Mutational analysis of a minibinder against 6-carboxy-5,6,7,8-tetrahydropterin synthase

The target is 6-carboxy-5,6,7,8-tetrahydropterin synthase from the Cyanobacteriota/Melainabacteria group.

Target sequence: MYRLTRRLKFDAAHLIPNHPGKCARLHGHTYFVDVELAGPDLDELGILVDFGTIKDVCEPLLPDHQYLNDVLPHVPSTAEGLSKYFFTVFREKLPLLTAVTVHEGPNSWCRFEGPPAASGVASA

Starting binder sequence: SERERLRRHIRRMEAFLRRFEQYMEEYRKENGGDEEDRRETEEDEEFFEEQKEELRRLKERLA

Computed backbone of the complex, before any changes:
Amino acid sequence: MYRLTRRLKFDAAHLIPNHPGKCARLHGHTYFVDVELAGPDLDELGILVDFGTIKDVCEPLLPDHQYLNDVLPHVPSTAEGLSKYFFTVFREKLPLLTAVTVHEGPNSWCRFEGPPAASGVASA
Amino acid sequence: SERERLRRHIRRMEAFLRRFEQYMEEYRKENGGDEEDRRETEEDEEFFEEQKEELRRLKERLA
Repeated sequence: MYRLTRRLKFDAAHLIPNHPGKCARLHGHTYFVDVELAGPDLDELGILVDFGTIKDVCEPLLPDHQYLNDVLPHVPSTAEGLSKYFFTVFREKLPLLTAVTVHEGPNSWCRFEGPPAASGVASA
Repeated sequence: SERERLRRHIRRMEAFLRRFEQYMEEYRKENGGDEEDRRETEEDEEFFEEQKEELRRLKERLA
């Protein structure tokens, strides 16, 4: 079983409504997003999934330079909420997706591990 | 084109930073002079300055 990860990046601003501390005010972050895939089968070149393909599928779906509370009003703008949200959206195009990790800077992250692909047959 | 994607990215960054700057100005106007607020706004100002520097680099690529 091979497991591979592609790291992506976006910058955004958000707040957490009703937070008792400073997160109730608008803050900007550089976010890192680790997209993790797994599978047993390589192609004739020894590739599970092209890293460029992961980037091309996922990067346009990132809310880069946007206000998360505006563009994702029903998603908690926490690492927990974003990691699950991105998993849900990326899975539609990446059947081998196993997890998404959202980093809020260098020291804090949440990894959401989702269910296996339903059919077991990768679209690609 | 690659040049058109860069222009769209720059315009998005400019709109983002204008709104962020307005927020910082309103916050300082309502909460200025407090030492705790000053420390917290320093982090926002650092983020803002980093983004402005990246915007300047992108504009140089477009020129």

All structures and effects on binding described here are computed predictions rather than measurements.

(1) In our computational screen, M13Q/Y27D is predicted to weaken binding. On the binder's first helix, Q13 still rests against target H65, while D27 trades aromatic packing on target R25 for a salt bridge. The added charge pair may not repay the lost hydrophobic surface. The starting design remains the current lead.

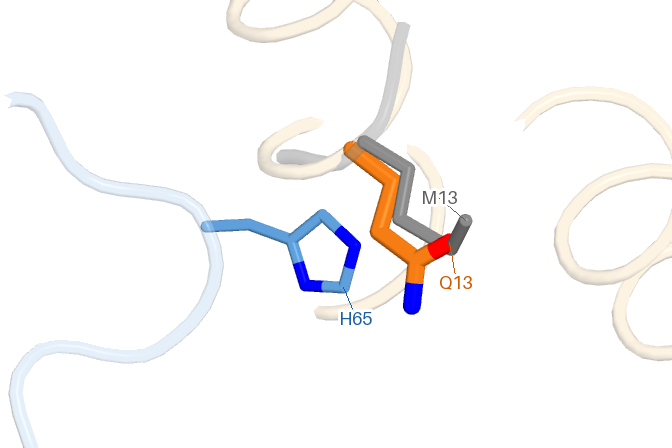
Binder mutation M13Q beside target H65, with the old side chain in gray, the new one in orange and target residues in blue. In every panel, a dashed line is a polar contact in that particular model; the text counts only contacts that most of the models share.

(2) Introducing H9K/E40D is expected to raise binding. H9 only grazes the target, whereas K9 forms a salt bridge with target D64. On the second helix, the shorter D40 keeps the bridge to target R25 and adds one to target K22. Better charge pairing is a plausible cause, though neither mutation is isolated. This mutant becomes the current lead.

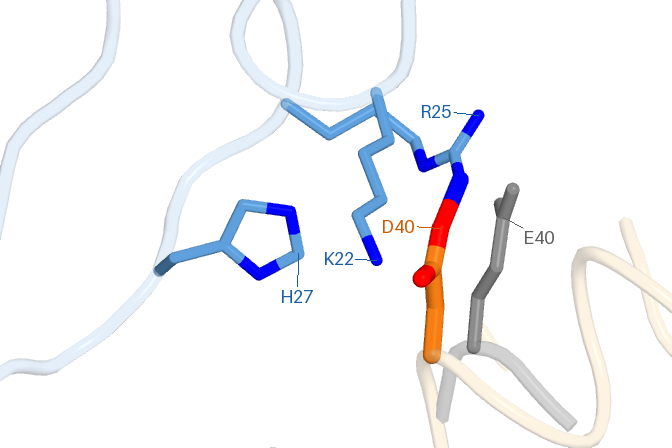
Binder E40D with target K22, R25 and H27.

(3) The R19F/Y23F mutant, set against the current lead, is a weaker predicted binder. F19 lies against target L26 and Y67 but cannot make arginine's salt bridge to target D70. F23 lacks the hydroxyl that bonded to the backbone of target L26. These polar contacts seem worth more than the added packing, and the lead is unchanged.

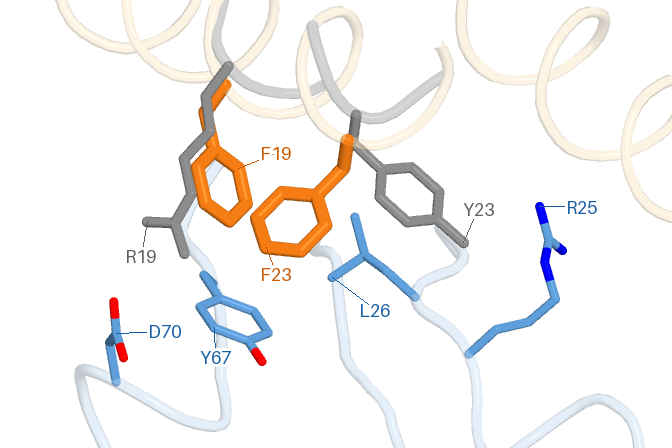
Binder R19F/Y23F with target R25, L26, Y67 and D70.

(4) Predicted affinity falls sharply after R12Y/F20Y/Y27F/Q51E. Y12 forfeits arginine's salt bridge and backbone hydrogen bond to target D64, and Y20 loses phenylalanine's packing on target A13 and G28. E51 puts a negative charge beside target D11, while F27 stays on target R25. With several likely causes of harm, the mutant is discarded.

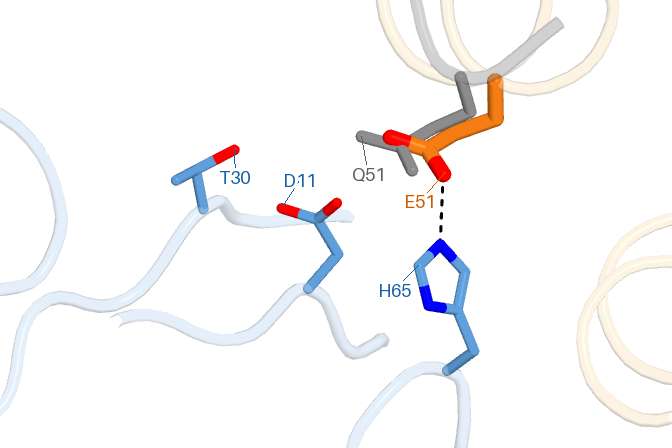
Binder Q51E with target D11, T30 and H65.

(5) R12N/M13T/Y23I/F47H probably makes a much worse binder, according to the prediction. The short, neutral N12 loses target D64, and I23 cannot hydrogen-bond to the backbone of target L26. T13 still meets target H65, and H47 gains a hydrogen bond to target D11. Binder F20 also slips off target A13 and G28, which may add to the cost. Nothing is carried forward.

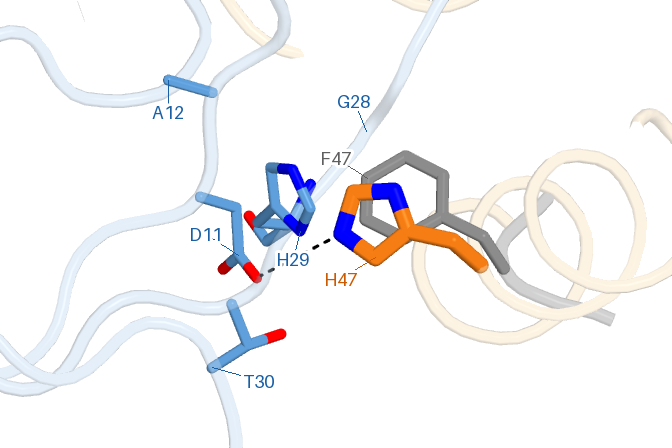
Binder F47H with target D11, A12, G28, H29 and T30.

(6) The screen predicts that D37A/D44N strengthens binding. Position 37 has no steady target contact either way. D44 hardly reaches the target in the lead, but N44 packs against target L26 and hydrogen-bonds to its backbone. An amide can donate a hydrogen bond where a carboxylate cannot, which may explain the gain. Both mutations enter the current lead.

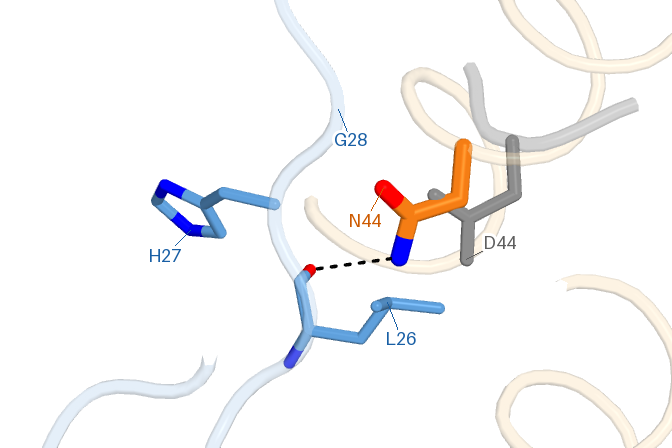
Binder D44N with target L26, H27 and G28.

(7) Introducing E26P/N44D should lower binding, the prediction indicates. Restoring aspartate replaces the hydrogen bond to target L26 with a salt bridge to target R25, and binder F20 loses its packing. This fits a preference for asparagine at 44, although P26 could also distort the first helix. The lead stands.

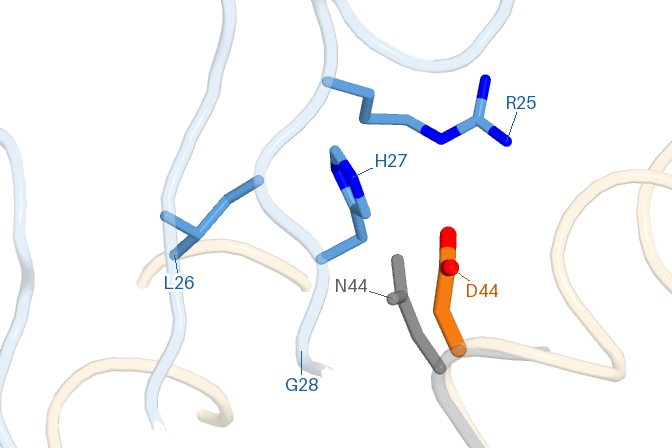
Binder N44D with target R25, L26, H27 and G28.

(8) Compared with the current lead, F16Y/F20Y/N31F/D40P is a far weaker binder in the model. Y16 preserves phenylalanine's contacts, but Y20 again loses target A13 and G28, suggesting little room for a hydroxyl. F31 packs on target K22 and C23. P40 gives up polar bonds to target R25 and H27 and may disturb the second helix. The mutant is set aside.

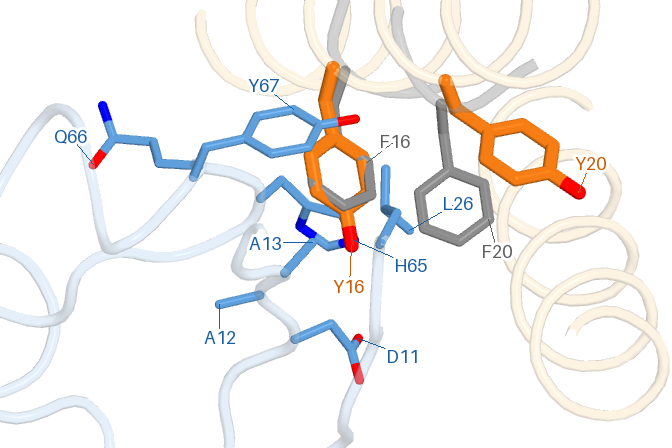
Binder F16Y/F20Y with target D11, A12, A13, L26, H65, Q66 and Y67.

(9) Computed affinity is greatly reduced after F20N/F47E. N20 no longer covers target A13 and G28, and E47 exchanges packing on target D11, G28 and H29 for hydrogen bonds to target H27 and G28. Polar groups appear to be poor substitutes for the rings around this glycine, whose lack of a side chain allows close approach. The lead is retained.

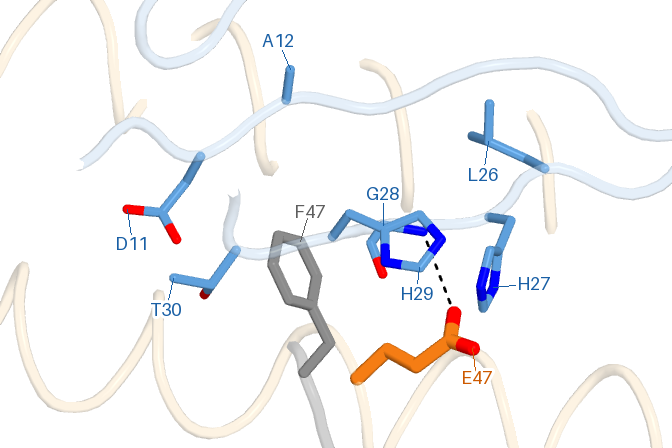
Binder F47E with target D11, A12, L26, H27, G28, H29 and T30.

(10) The prediction marks Y23D/E25A/N31A/E43K as a probable improvement in binding. D23 gives up target L15 but stays against target L26 and Y67, now hydrogen-bonding to the latter. Binder M24 and Y27 also settle onto target L26, perhaps using space the tyrosine vacated. A31 loses contact with target N18 and K22, and positions 25 and 43 have no steady partners. Credit cannot be apportioned, and all four mutations join the current lead.

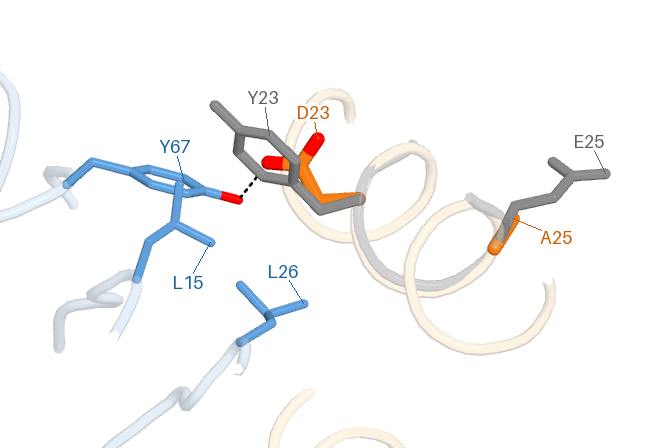
Binder Y23D/E25A with target L15, L26 and Y67.

(11) In the screen, K9E/R12K/E36I/F47M is predicted to weaken binding. Neither E9 nor K12 forms a salt bridge with target D64, though K12 still bonds to its backbone. I36 loses the bridge to target R25, and M47 touches target D11 without covering G28 and H29. Both charge pairing and packing seem to suffer, so the lead stays.

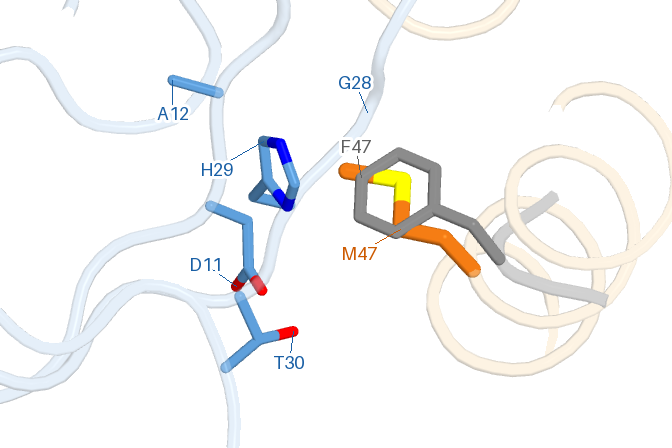
Binder F47M with target D11, A12, G28, H29 and T30.

(12) Introducing F20V/E36D is expected to lower binding substantially. V20 touches target Y67 in place of A13, L26 and G28, and D36 falls short of a salt bridge with target R25. Each mutation keeps its hydrophobic or acidic character while losing reach, suggesting that size matters too. Neither is kept.

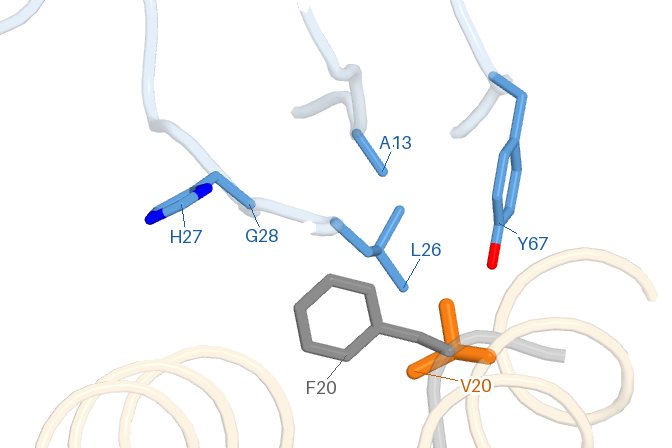
Binder F20V with target A13, L26, H27, G28 and Y67.

(13) Against the current lead, K9R/R19K/F20M/D23M is a much weaker predicted binder. K19 preserves the salt bridge to target D70, but R9 fails to pair with target D64. M20 reaches target A13 and L26 yet misses G28, and M23 loses the hydrogen bond to target Y67. A flexible chain may not replace the flat ring at 20. The mutant is dropped.

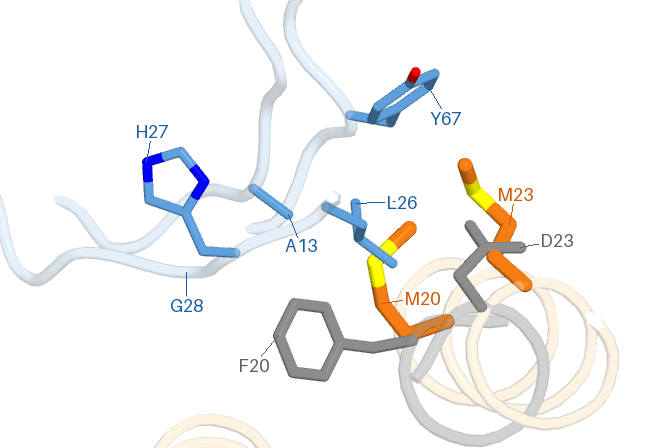
Binder F20M/D23M with target A13, L26, H27, G28 and Y67.

(14) Predicted affinity is essentially unchanged after E2A/Q22G/E46A/Q51N. Binder positions 2, 22 and 46 have no steady target contact. N51 lets go of target D11 but keeps the hydrogen bond to target H65, so a shorter amide seems adequate. The lead remains as it was.

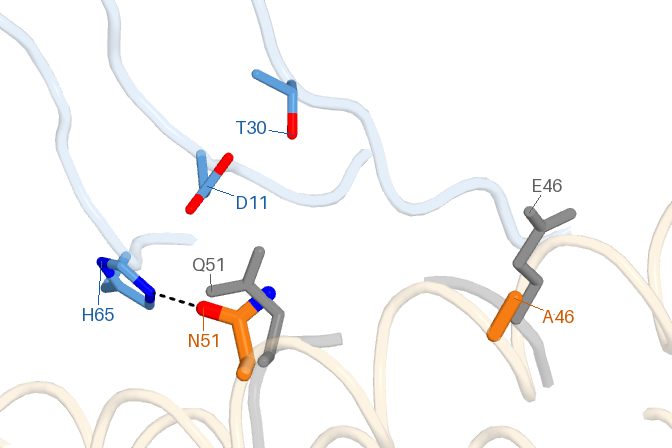
Binder Q51N/E46A with target D11, T30 and H65.

(15) R12Q/F16L is modelled as a probable large loss of binding. Q12 leaves target D64 and H65 for Q66 and V71, and L16 loses phenylalanine's contacts with target A12 and H65. The binder shifts, pulling F20 off target A13 and G28. The original pair may fix the placement of the first helix, and the lead keeps both.

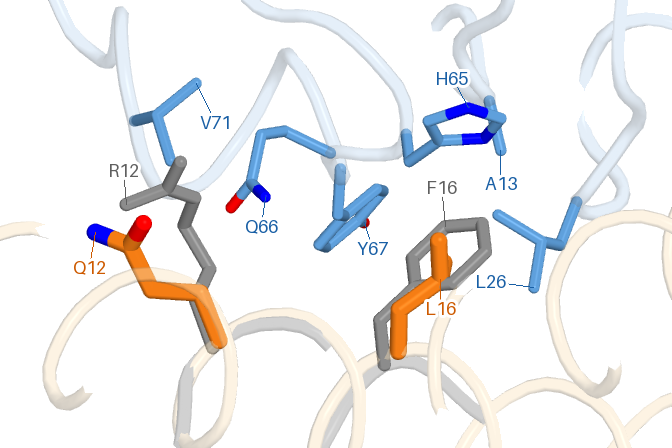
Binder F16L/R12Q with target A13, L26, H65, Q66, Y67 and V71, the old binder overlaid on the new pose.

(16) Our screen predicts that K9H/E30D leaves binding about the same. D30 rests on target C23 as E30 does, while H9 gives up the salt bridge to target D64. That bridge therefore looks dispensable here, which cautions against crediting lysine for the gain in mutant 2. The lead is unchanged.

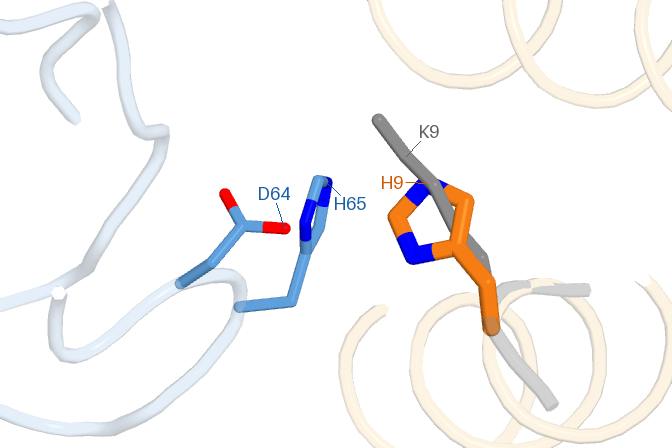
Binder K9H with target D64 and H65.

(17) Introducing D23V/Q51E is predicted to lower binding. V23 keeps target L26 but loses Y67, and binder M24 and Y27 come away from target L26. E51 still hydrogen-bonds to target H65 but again brings like charges together at target D11. Repulsion and looser packing may both contribute, and the mutant is not adopted.

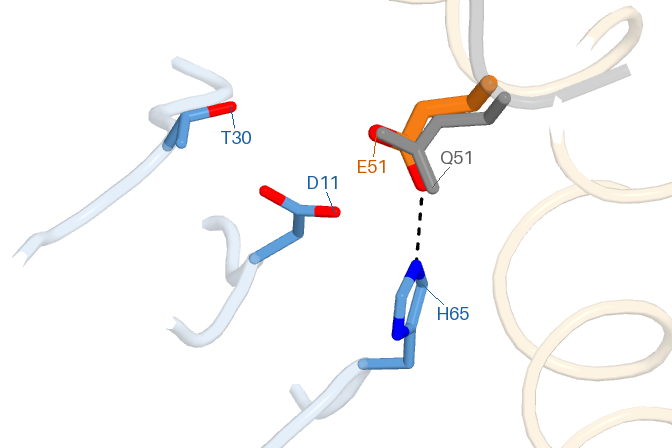
Binder Q51E with target D11, T30 and H65.

(18) The D34T/E49Q/Q51N/R56A mutant and the current lead are roughly equivalent predicted binders. T34, in the binder's loop, drops a salt bridge to target K22 at little apparent cost, and positions 49 and 56 have no steady partners. N51 hydrogen-bonds to target D11 and H65, again suggesting that either amide serves. The lead stands.

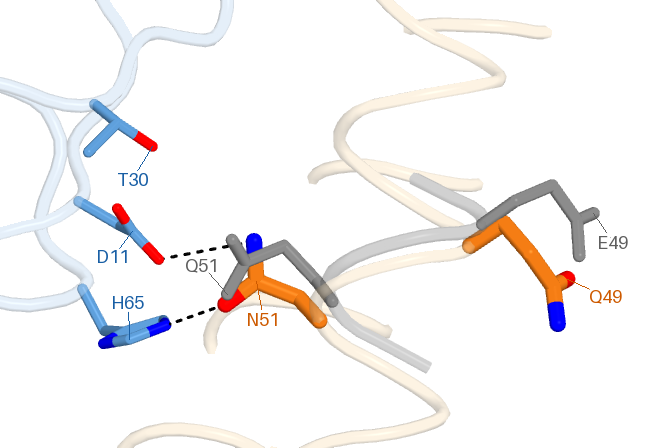
Binder Q51N/E49Q with target D11, T30 and H65.

(19) Computed affinity drops steeply after R12H/F47D. H12 hydrogen-bonds to the backbone of target D64 and H65 but forms no salt bridge. D47 abandons the ring's packing on target G28 and H29 and sets an acid near target D11. Both changes plausibly hurt, and neither is kept.

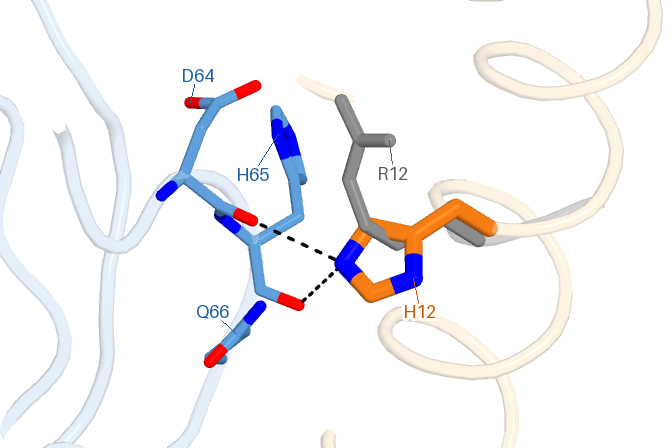
Binder R12H with target D64, H65 and Q66.

The best design is mutant 10, which carries H9K/Y23D/E25A/N31A/D37A/E40D/E43K/D44N and is predicted to bind far better than the starting design, with a confidently modelled interface.

Final binder sequence: SERERLRRKIRRMEAFLRRFEQDMAEYRKEAGGDEEARRDTEKNEEFFEEQKEELRRLKERLA

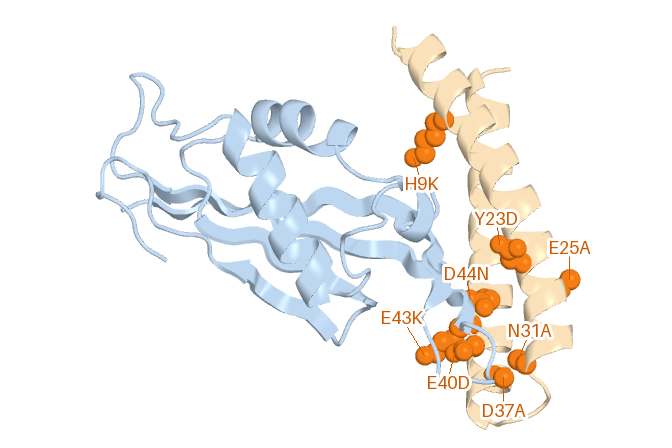
The final complex, with the target in pale blue, the binder in pale orange and side chains that differ from the start as orange spheres.

The predictions favor a phenylalanine core: binder F16 against target A12, A13 and H65 through Y67, F20 over target A13, L26 and G28, and F47 over target D11, G28 and H29. Every mutant that alters one of these fares worse, though always alongside other mutations. Binder M13 on target H65, and M24 and Y27 on target L26, extend the packing.

Around this core, the predictions favor arginine at binder position 12 for target D64, a positive charge at 19 for target D70, and acids at 36 and 40 that reach target R25. They also favor aspartate at 23 to hydrogen-bond to target Y67, asparagine at 44 for the backbone of target L26 and G28, and a neutral amide at 51 for target D11 and H65. The salt bridges from positions 9 and 34 appear optional. The changes to avoid are acids at 47 or 51 beside target D11, smaller or more polar replacements for the core rings, loss of R12 and, probably, proline within either helix.